# Designing a minibinder against the HicA toxin

The target is the HicA toxin of a toxin-antitoxin system from Alphaproteobacteria, possibly a single domain of it.

Target sequence: MEKEAKTDAELEDMILQRLLIGGVFVSVRRDEILGWRPMVVTAPKHTRNAQELADKIAAELRKKFTLKD

Starting binder sequence: SELEEFKELIRAAIKALRKEGVLKSKDVIEQAEESVENLEEKEDEEVEDEDGDEYPAWYAAVFTDGDKTWYLIPEENGSGISLIKAN

Predicted structure:
């Protein structure tokens, strides 16, 4: 099964669109176990919840997409 | 090392803030990058936001944009980066 390669910017935008939360920023990074993972930047009261949601979204996207490079 | 991992996480946070236009000034970006290079663990230190709420600042990159001071602080267990606006 072949997955489509995406840039970090493309994956970041896909995650932002699905988060539907204002005031959250996302950086996609390589991960030794998962291949790639999102990291959120936001206000401290929301950081853990936003990261959990971003990780769930990324788990679905990882079924179709790898990180280019 | 754990310190180098936190530095990389904060660099990724700076990249995200630049992409979305939060950080635009070359001088402010250089400030933030320098703060990352000088990152160190701080014992029993807290940062107070503009609402008076306090947060642990075990590792914190700091930059000033105009009259506002911002902190980037990694959360425990890789649970994201908190962006705190201070008085």
């Amino acid at each position: 099964m072949e997955k489509e390669a995406k840039t970090d910017a493309e994956l970041e935008d896909m995650i932002l669109q699905r988060l539907l939360i204002g005031g959250v920023f996302v950086s996609v990074r390589r991960d030794e176990i998962l291949g790639w993972r999102p990291m959120v930047v936001t206000a401290p009261k929301h950081t853990r919840n936003a990261q959990e949601l971003a990780d769930k979204i990324a788990a679905e996207l990882r079924k179709k997409f790898t990180l280019k490079d | 090392s754990e310190l180098e991992e936190f530095k990389e996480l904060i660099r990724a946070a700076i990249k995200a803030l630049r992409k979305e236009g939060v950080l635009k000034s070359k001088d402010v970006i250089e400030q933030a990058e320098e703060s990352v290079e000088n990152l160190e663990e701080k014992e029993d230190e807290e940062v107070e936001d503009e609402d008076g709420d306090e947060y642990p600042a075990w590792y914190a990159a700091v930059f000033t944009d105009g009259d506002k001071t911002w902190y980037l602080i990694p959360e425990e267990n890789g649970s994201g980066i908190s962006l705190i606006k201070a008085n």

All structures and effects on binding described here come from computational prediction, not from laboratory measurement.

## Mutant 1

What does L17P+E75R do to the starting binder?

Result: Predicted binding is greatly reduced, and no reliable complex emerges. Originally, L17 in the binder's first helix rests on target F25, while E75 in its fourth strand lies against target T47 and forms a salt bridge with R48. Proline may disrupt the helix, and arginine would bring positive charge beside R48, so either could be responsible. The starting design remains the current lead.

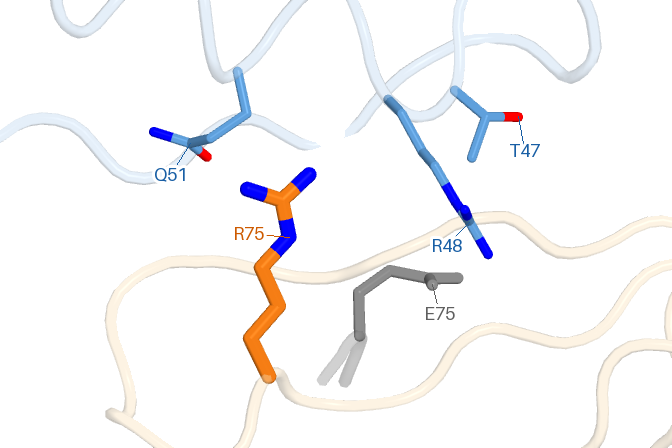
E75R near target T47, R48 and Q51, with the old side chain gray, the new one orange and target residues blue. Each close-up shows one of several predicted models, with close polar atoms joined by dashes; the description keeps to bonds found in a majority of the models.

## Mutant 2

How does the binder fare with E8S+E75Y?

Result: The pair is disfavored by the calculation. In the first helix, S8 replaces a salt bridge to target R29 with a hydrogen bond, and Y75 finds no lasting partner. Two charge pairs disappear together, so their separate costs are unknown. Neither change is kept.

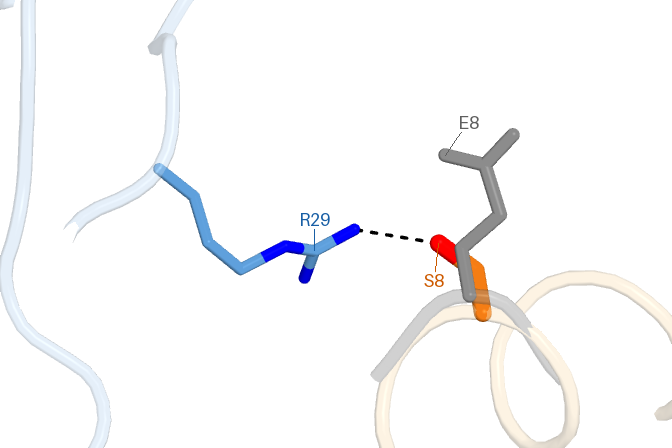
E8S beside target R29.

## Mutant 3

What follows from E20N+I81H?

Result: Predicted binding is much weaker, with no dependable pose, and both changes are dropped. In the current lead, helix residue E20 touches target F25. I81, in the binder's fifth strand, packs against target M39 and V41 and makes backbone hydrogen bonds with V40 and T42. Polar histidine may suit that hydrophobic site poorly, but this mutant cannot separate the changes.

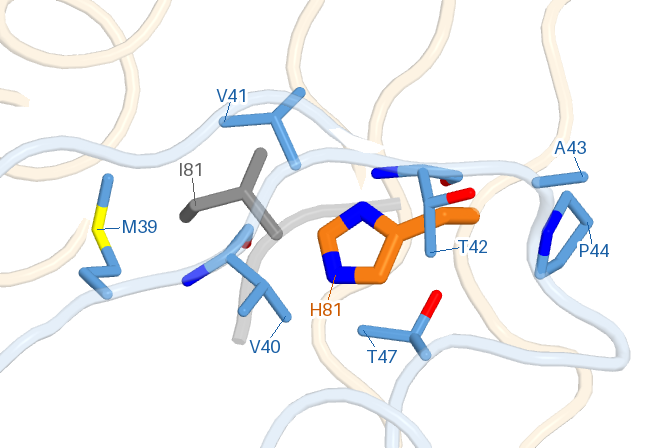
I81H laid onto the earlier design's pose, with target residues M39 through P44 and T47.

## Mutant 4

What is the effect of S79K in the fifth strand?

Result: The mutant is inferior by the score and is set aside. Serine only grazes target T47, R48 and Q51, whereas lysine lies along R48 and forms a salt bridge with target E52. Binder E8, however, loses its bridge to target R29. That loss, or the positive charge near R48, may outweigh the new pairing.

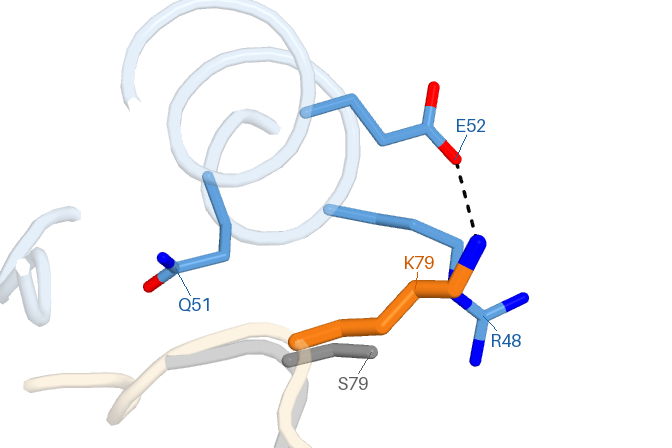
S79K with target R48, Q51 and E52.

## Mutant 5

How does K19R+I81V compare with the current lead?

Result: Predicted binding is improved, and this mutant becomes the current lead. In the first helix, R19 keeps lysine's salt bridges to target E12 and D13 and its hydrogen bond to the A9 backbone, adding packing against A9 and E12. V81 retains the backbone pairing and the contact with target M39 but no longer reaches V41. Binder E8 and L9 lose their contacts with target R29. The gain could come from arginine's extra packing, valine's compact fit, or both.

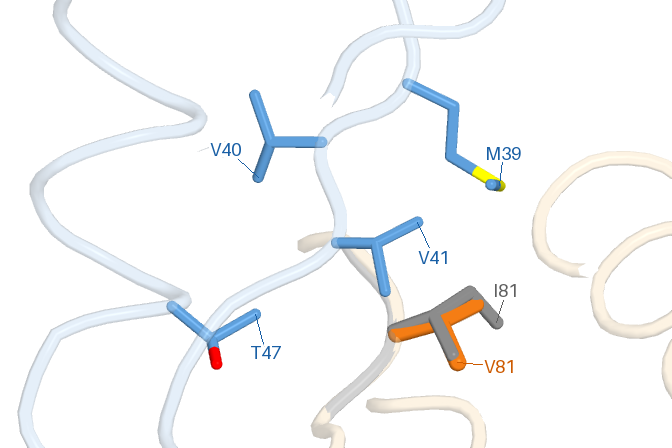
I81V with target M39, V40, V41 and T47.

## Mutant 6

What does E20N do on its own?

Result: The calculation favors it, and it joins the current lead. Asparagine preserves the contact with target F25 while removing a negative charge near target D13, which probably relieves repulsion. Neighboring binder R19 gains a salt bridge to target D8, giving up its bridge to D13, its packing on E12 and its hydrogen bond to A9. In hindsight, I81H is the likelier cause of mutant 3's outcome.

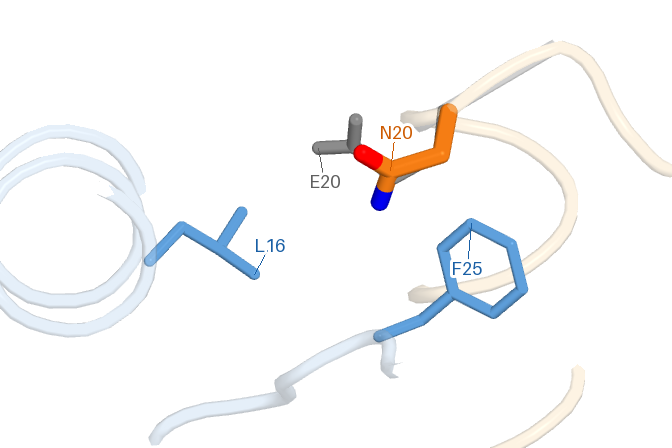
E20N with target L16 and F25.

## Mutant 7

What happens with V22L+V81G?

Result: Predicted binding falls sharply, and the model cannot place the binder with confidence. In the current lead, loop residue V22 touches target F25 and V81 touches target M39. Leucine could crowd the first site, while glycine removes the side chain at the second and may loosen the paired strand. The effects are not separable, and both valines stay.

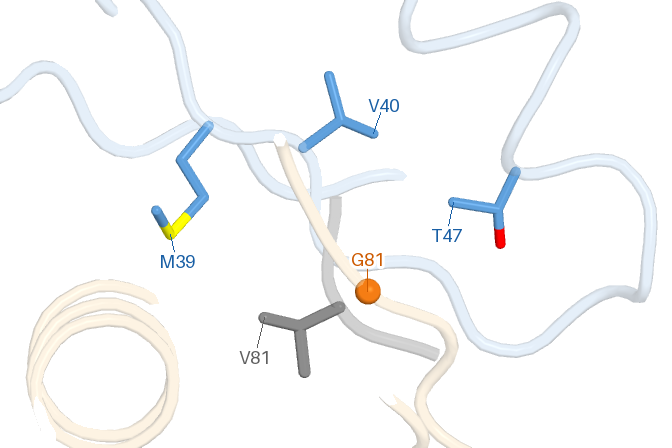
V81G with target M39, V40 and T47.

## Mutant 8

How does the first helix respond to L9D?

Result: Predicted binding is stronger, so D9 enters the current lead. Like leucine, aspartate packs against target M39, but it also forms a salt bridge with target R29. Binder E8 gains a backbone hydrogen bond to R29, and binder K15 now touches target S27 and hydrogen bonds to the V28 backbone. The new charge pair plausibly seats the helix more closely.

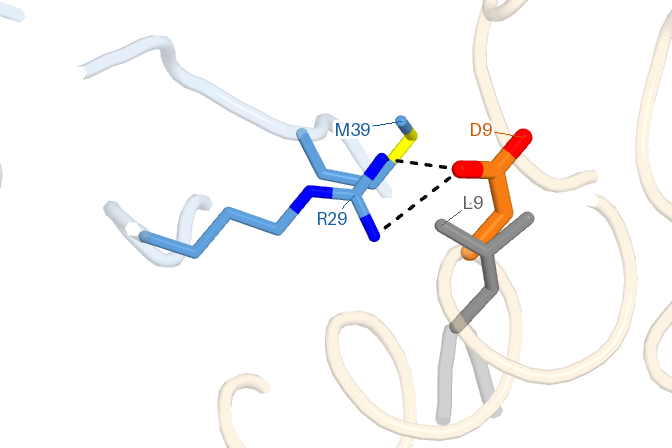
L9D with target R29 and M39.

## Mutant 9

What does L72F do in the fourth strand?

Result: The change is strongly disfavored by the calculation and is discarded. Leucine only brushes target V41, and phenylalanine makes no consistent target contact. Meanwhile, binder K15 loses its packing on target S27, and binder A16 comes away from target F25 and V26. The ring may disturb the binder's internal packing and displace its helix.

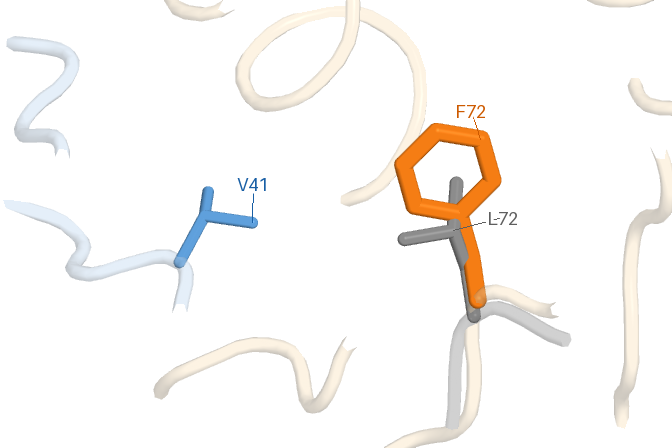
L72F near target V41.

## Mutant 10

How does V81F fare?

Result: It is far inferior by the score, so V81 stays. Phenylalanine keeps the contact with target M39 and the backbone pairing, but the binder loses contacts from E8 to target R29, A13 to V41 and Y55 to P44. Binder E5 also approaches the like-charged target E32. New salt bridges, from binder D9 to target R37 and binder D49 to target K45, do not compensate. The bulky ring probably shifts the surrounding interface.

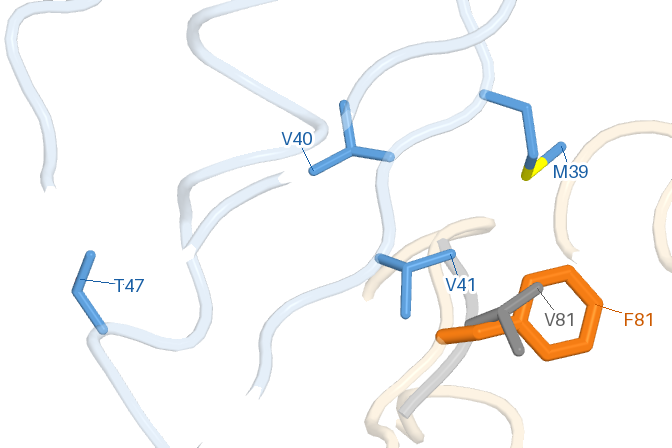
V81F with target M39, V40, V41 and T47.

## Mutant 11

What is the outcome of L72E?

Result: Predicted binding is greatly reduced, leaving no trustworthy pose, and leucine is retained. Glutamate puts a charge where a hydrophobic side chain sits near target V41. Together with L72F, this suggests that L72 supports the binder's shape, although it hardly meets the target.

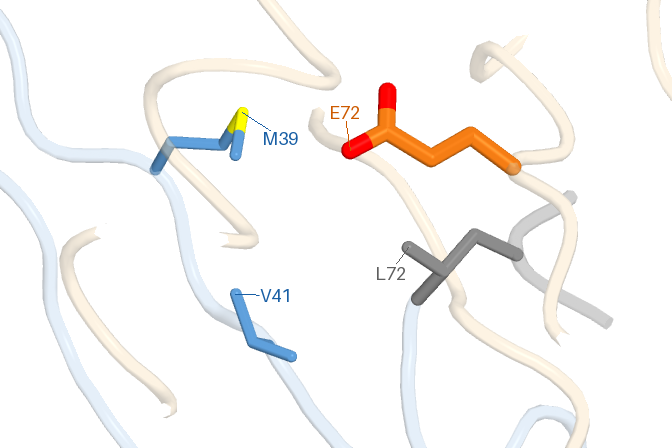
L72E near target M39 and V41.

## Mutant 12

What comes of D53N+E75Q?

Result: Predicted binding is far weaker, and the current lead stands. D53, in the second strand, loses its salt bridge to target K45, and N53 has no stable partner. Q75 trades the bridge to target R48 for a hydrogen bond with T42. Contacts from binder E8, A13 and K15 also disappear. Amides resemble these acids in size, so charge probably matters at one or both positions.

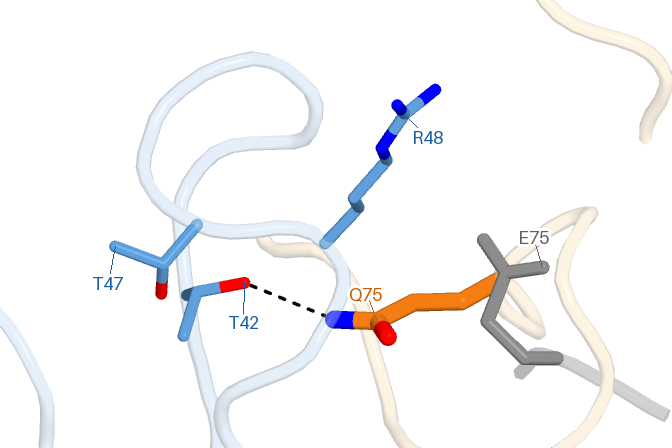
E75Q with target T42, T47 and R48.

## Mutant 13

What does V81L do?

Result: The calculation heavily disfavors it, and valine remains. Leucine preserves the backbone pairing and the packing on target M39, and binder D9 gains a bridge to target R37. Yet binder E8, A13 and K15 lose contacts with target R29, V41 and S27, respectively. Leucine is larger and lacks valine's strand-favoring branch at the beta carbon, so hydrophobicity alone seems insufficient here.

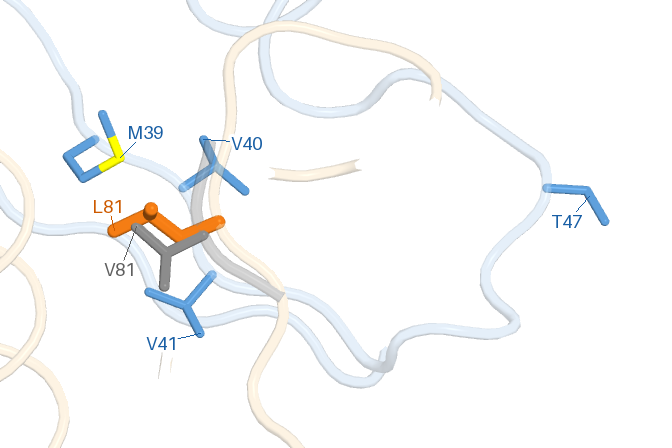
V81L with target M39, V40, V41 and T47.

## Mutant 14

What is the effect of Y55F in the second strand?

Result: Predicted binding is essentially unchanged, and the current lead keeps tyrosine. Both rings rest on target P44, suggesting that the hydroxyl adds little. Binder L17 loses a contact with target V41 at no evident cost.

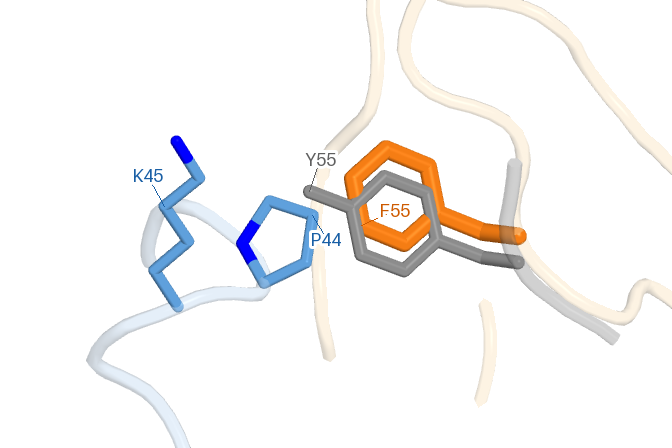
Y55F with target P44 and K45.

## Mutant 15

How does the charge reversal E8K fare?

Result: It is about level by the score and is not adopted. Glutamate and lysine both make a backbone hydrogen bond to target R29. With binder D9 supplying the salt bridge, the charge at position 8 appears to matter little.

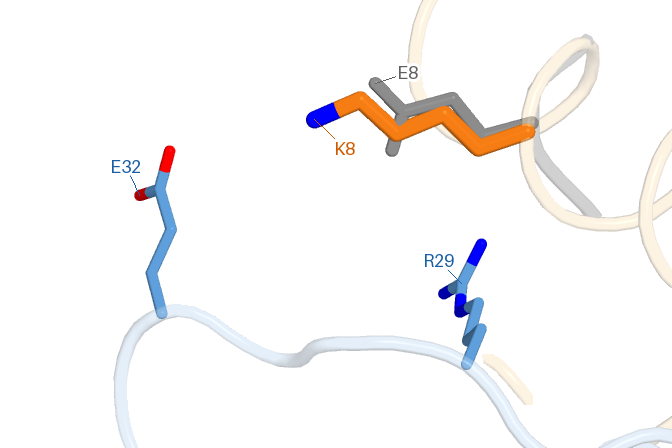
E8K with target R29 and E32.

## Mutant 16

What does E76P+V81I do to the current lead?

Result: Predicted binding is reduced, and neither change is kept. Loop position 76 only skims target R48, with either side chain. I81 keeps valine's contacts and reaches target V41 again, but binder L17 loses its contact with V41, as does K15 with target S27. Isoleucine's extra bulk may nudge the helix away, though proline could also strain the loop.

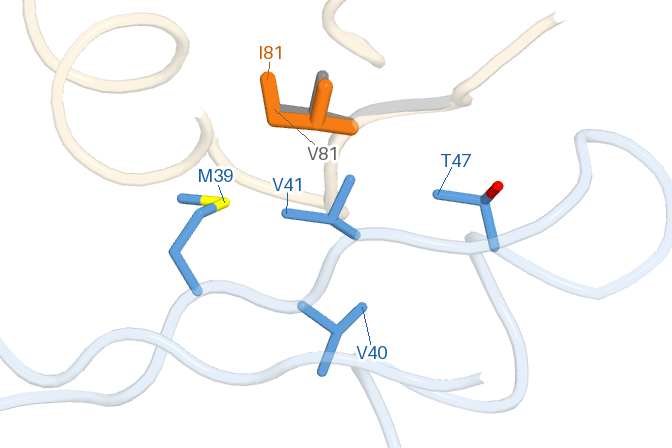
V81I with target M39, V40, V41 and T47.

## Mutant 17

What happens with the reversion R19K?

Result: The calculation shows no clear preference, so R19 stays. Arginine bridges to target D8 and E12 and packs against A9 and E12, whereas lysine bridges to E12 and D13. Binder L17 loses its contact with target V41. Either positive residue seems to serve this acidic patch, which points to I81V as the likelier source of mutant 5's gain, although the background has since changed.

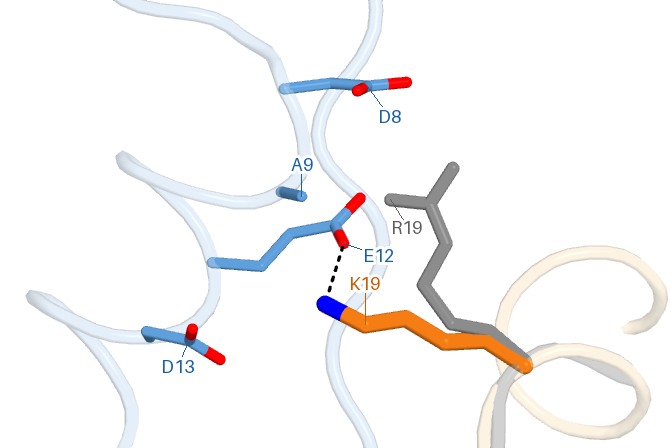
R19K with target D8, A9, E12 and D13.

## Mutant 18

How does the loop change G78I fare?

Result: Predicted binding is weaker, and glycine is retained. G78 makes a backbone hydrogen bond to target R37, which isoleucine exchanges for packing on target T47, R48 and Q51. Binder S79 gains a contact with target M39, but binder D9 and A12 lose theirs, and K15 leaves target S27. Glycine probably permits a loop shape that a branched residue cannot easily adopt.

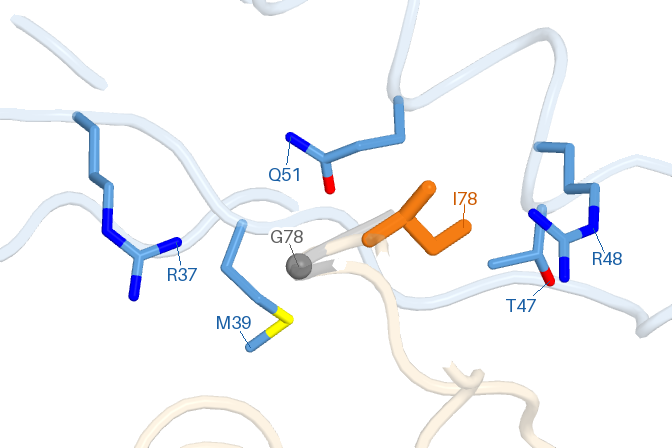
G78I with target R37, M39, T47, R48 and Q51.

## Mutant 19

What does E8S do on its own?

Result: Predicted binding is practically unchanged, and the current lead holds. Serine keeps the backbone hydrogen bond to target R29 and adds another hydrogen bond to it, without clear benefit. This casts suspicion on E75Y in mutant 2, although that binder lacked D9 and may have depended more on E8.

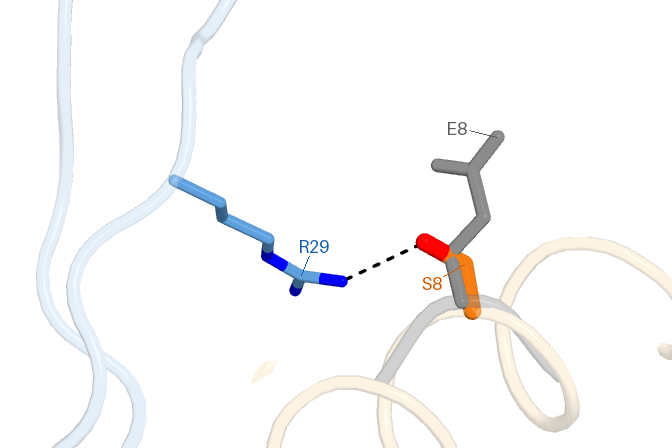
E8S beside target R29.

## The best design

The best design overall is mutant 8, which carries L9D+K19R+E20N+I81V. It is far superior to the start by the score, and its interface is predicted with confidence.

Final binder sequence: SELEEFKEDIRAAIKALRRNGVLKSKDVIEQAEESVENLEEKEDEEVEDEDGDEYPAWYAAVFTDGDKTWYLIPEENGSGVSLIKAN

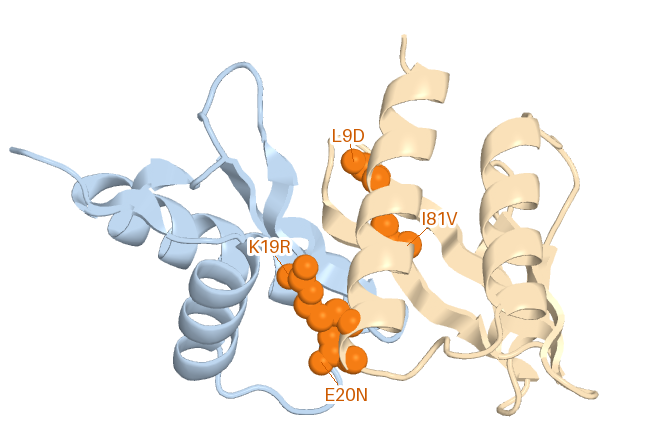
The whole final complex, with the target pale blue, the binder pale orange and the side chains that differ from the start as orange spheres.

## What this target wants from a binder

The predictions favor a binder strand that pairs with the target's backbone, through positions 81 and 83 against target V40 and T42. At 81 they favor compact, beta-branched valine. Leucine and phenylalanine are strongly disfavored there, while histidine, glycine and isoleucine fare worse only in double mutants, where their own share is uncertain.

Along the first helix, the favored design has an acid at 9 for target R29, arginine or lysine at 19 for the acidic patch around target E12, and neutral asparagine at 20 near target D13. Position 8 tolerates glutamate, lysine or serine. Alanines 12, 13 and 16 lie against the target's strands, and binder L17 and V22 cover target F25, though none of these is tested alone.

At the other end, either tyrosine or phenylalanine at 55 suits target P44, which binder S82 and I84 also touch. Acids at 53 and 75 meet target K45 and R48, and every mutant lacking E75 is disfavored, always with a second change present.

Finally, the predictions favor keeping L72 and G78. They argue against bulk or charge at 72, isoleucine at 78 and lysine at 79, and against gaining a local contact at the expense of those the helix already makes.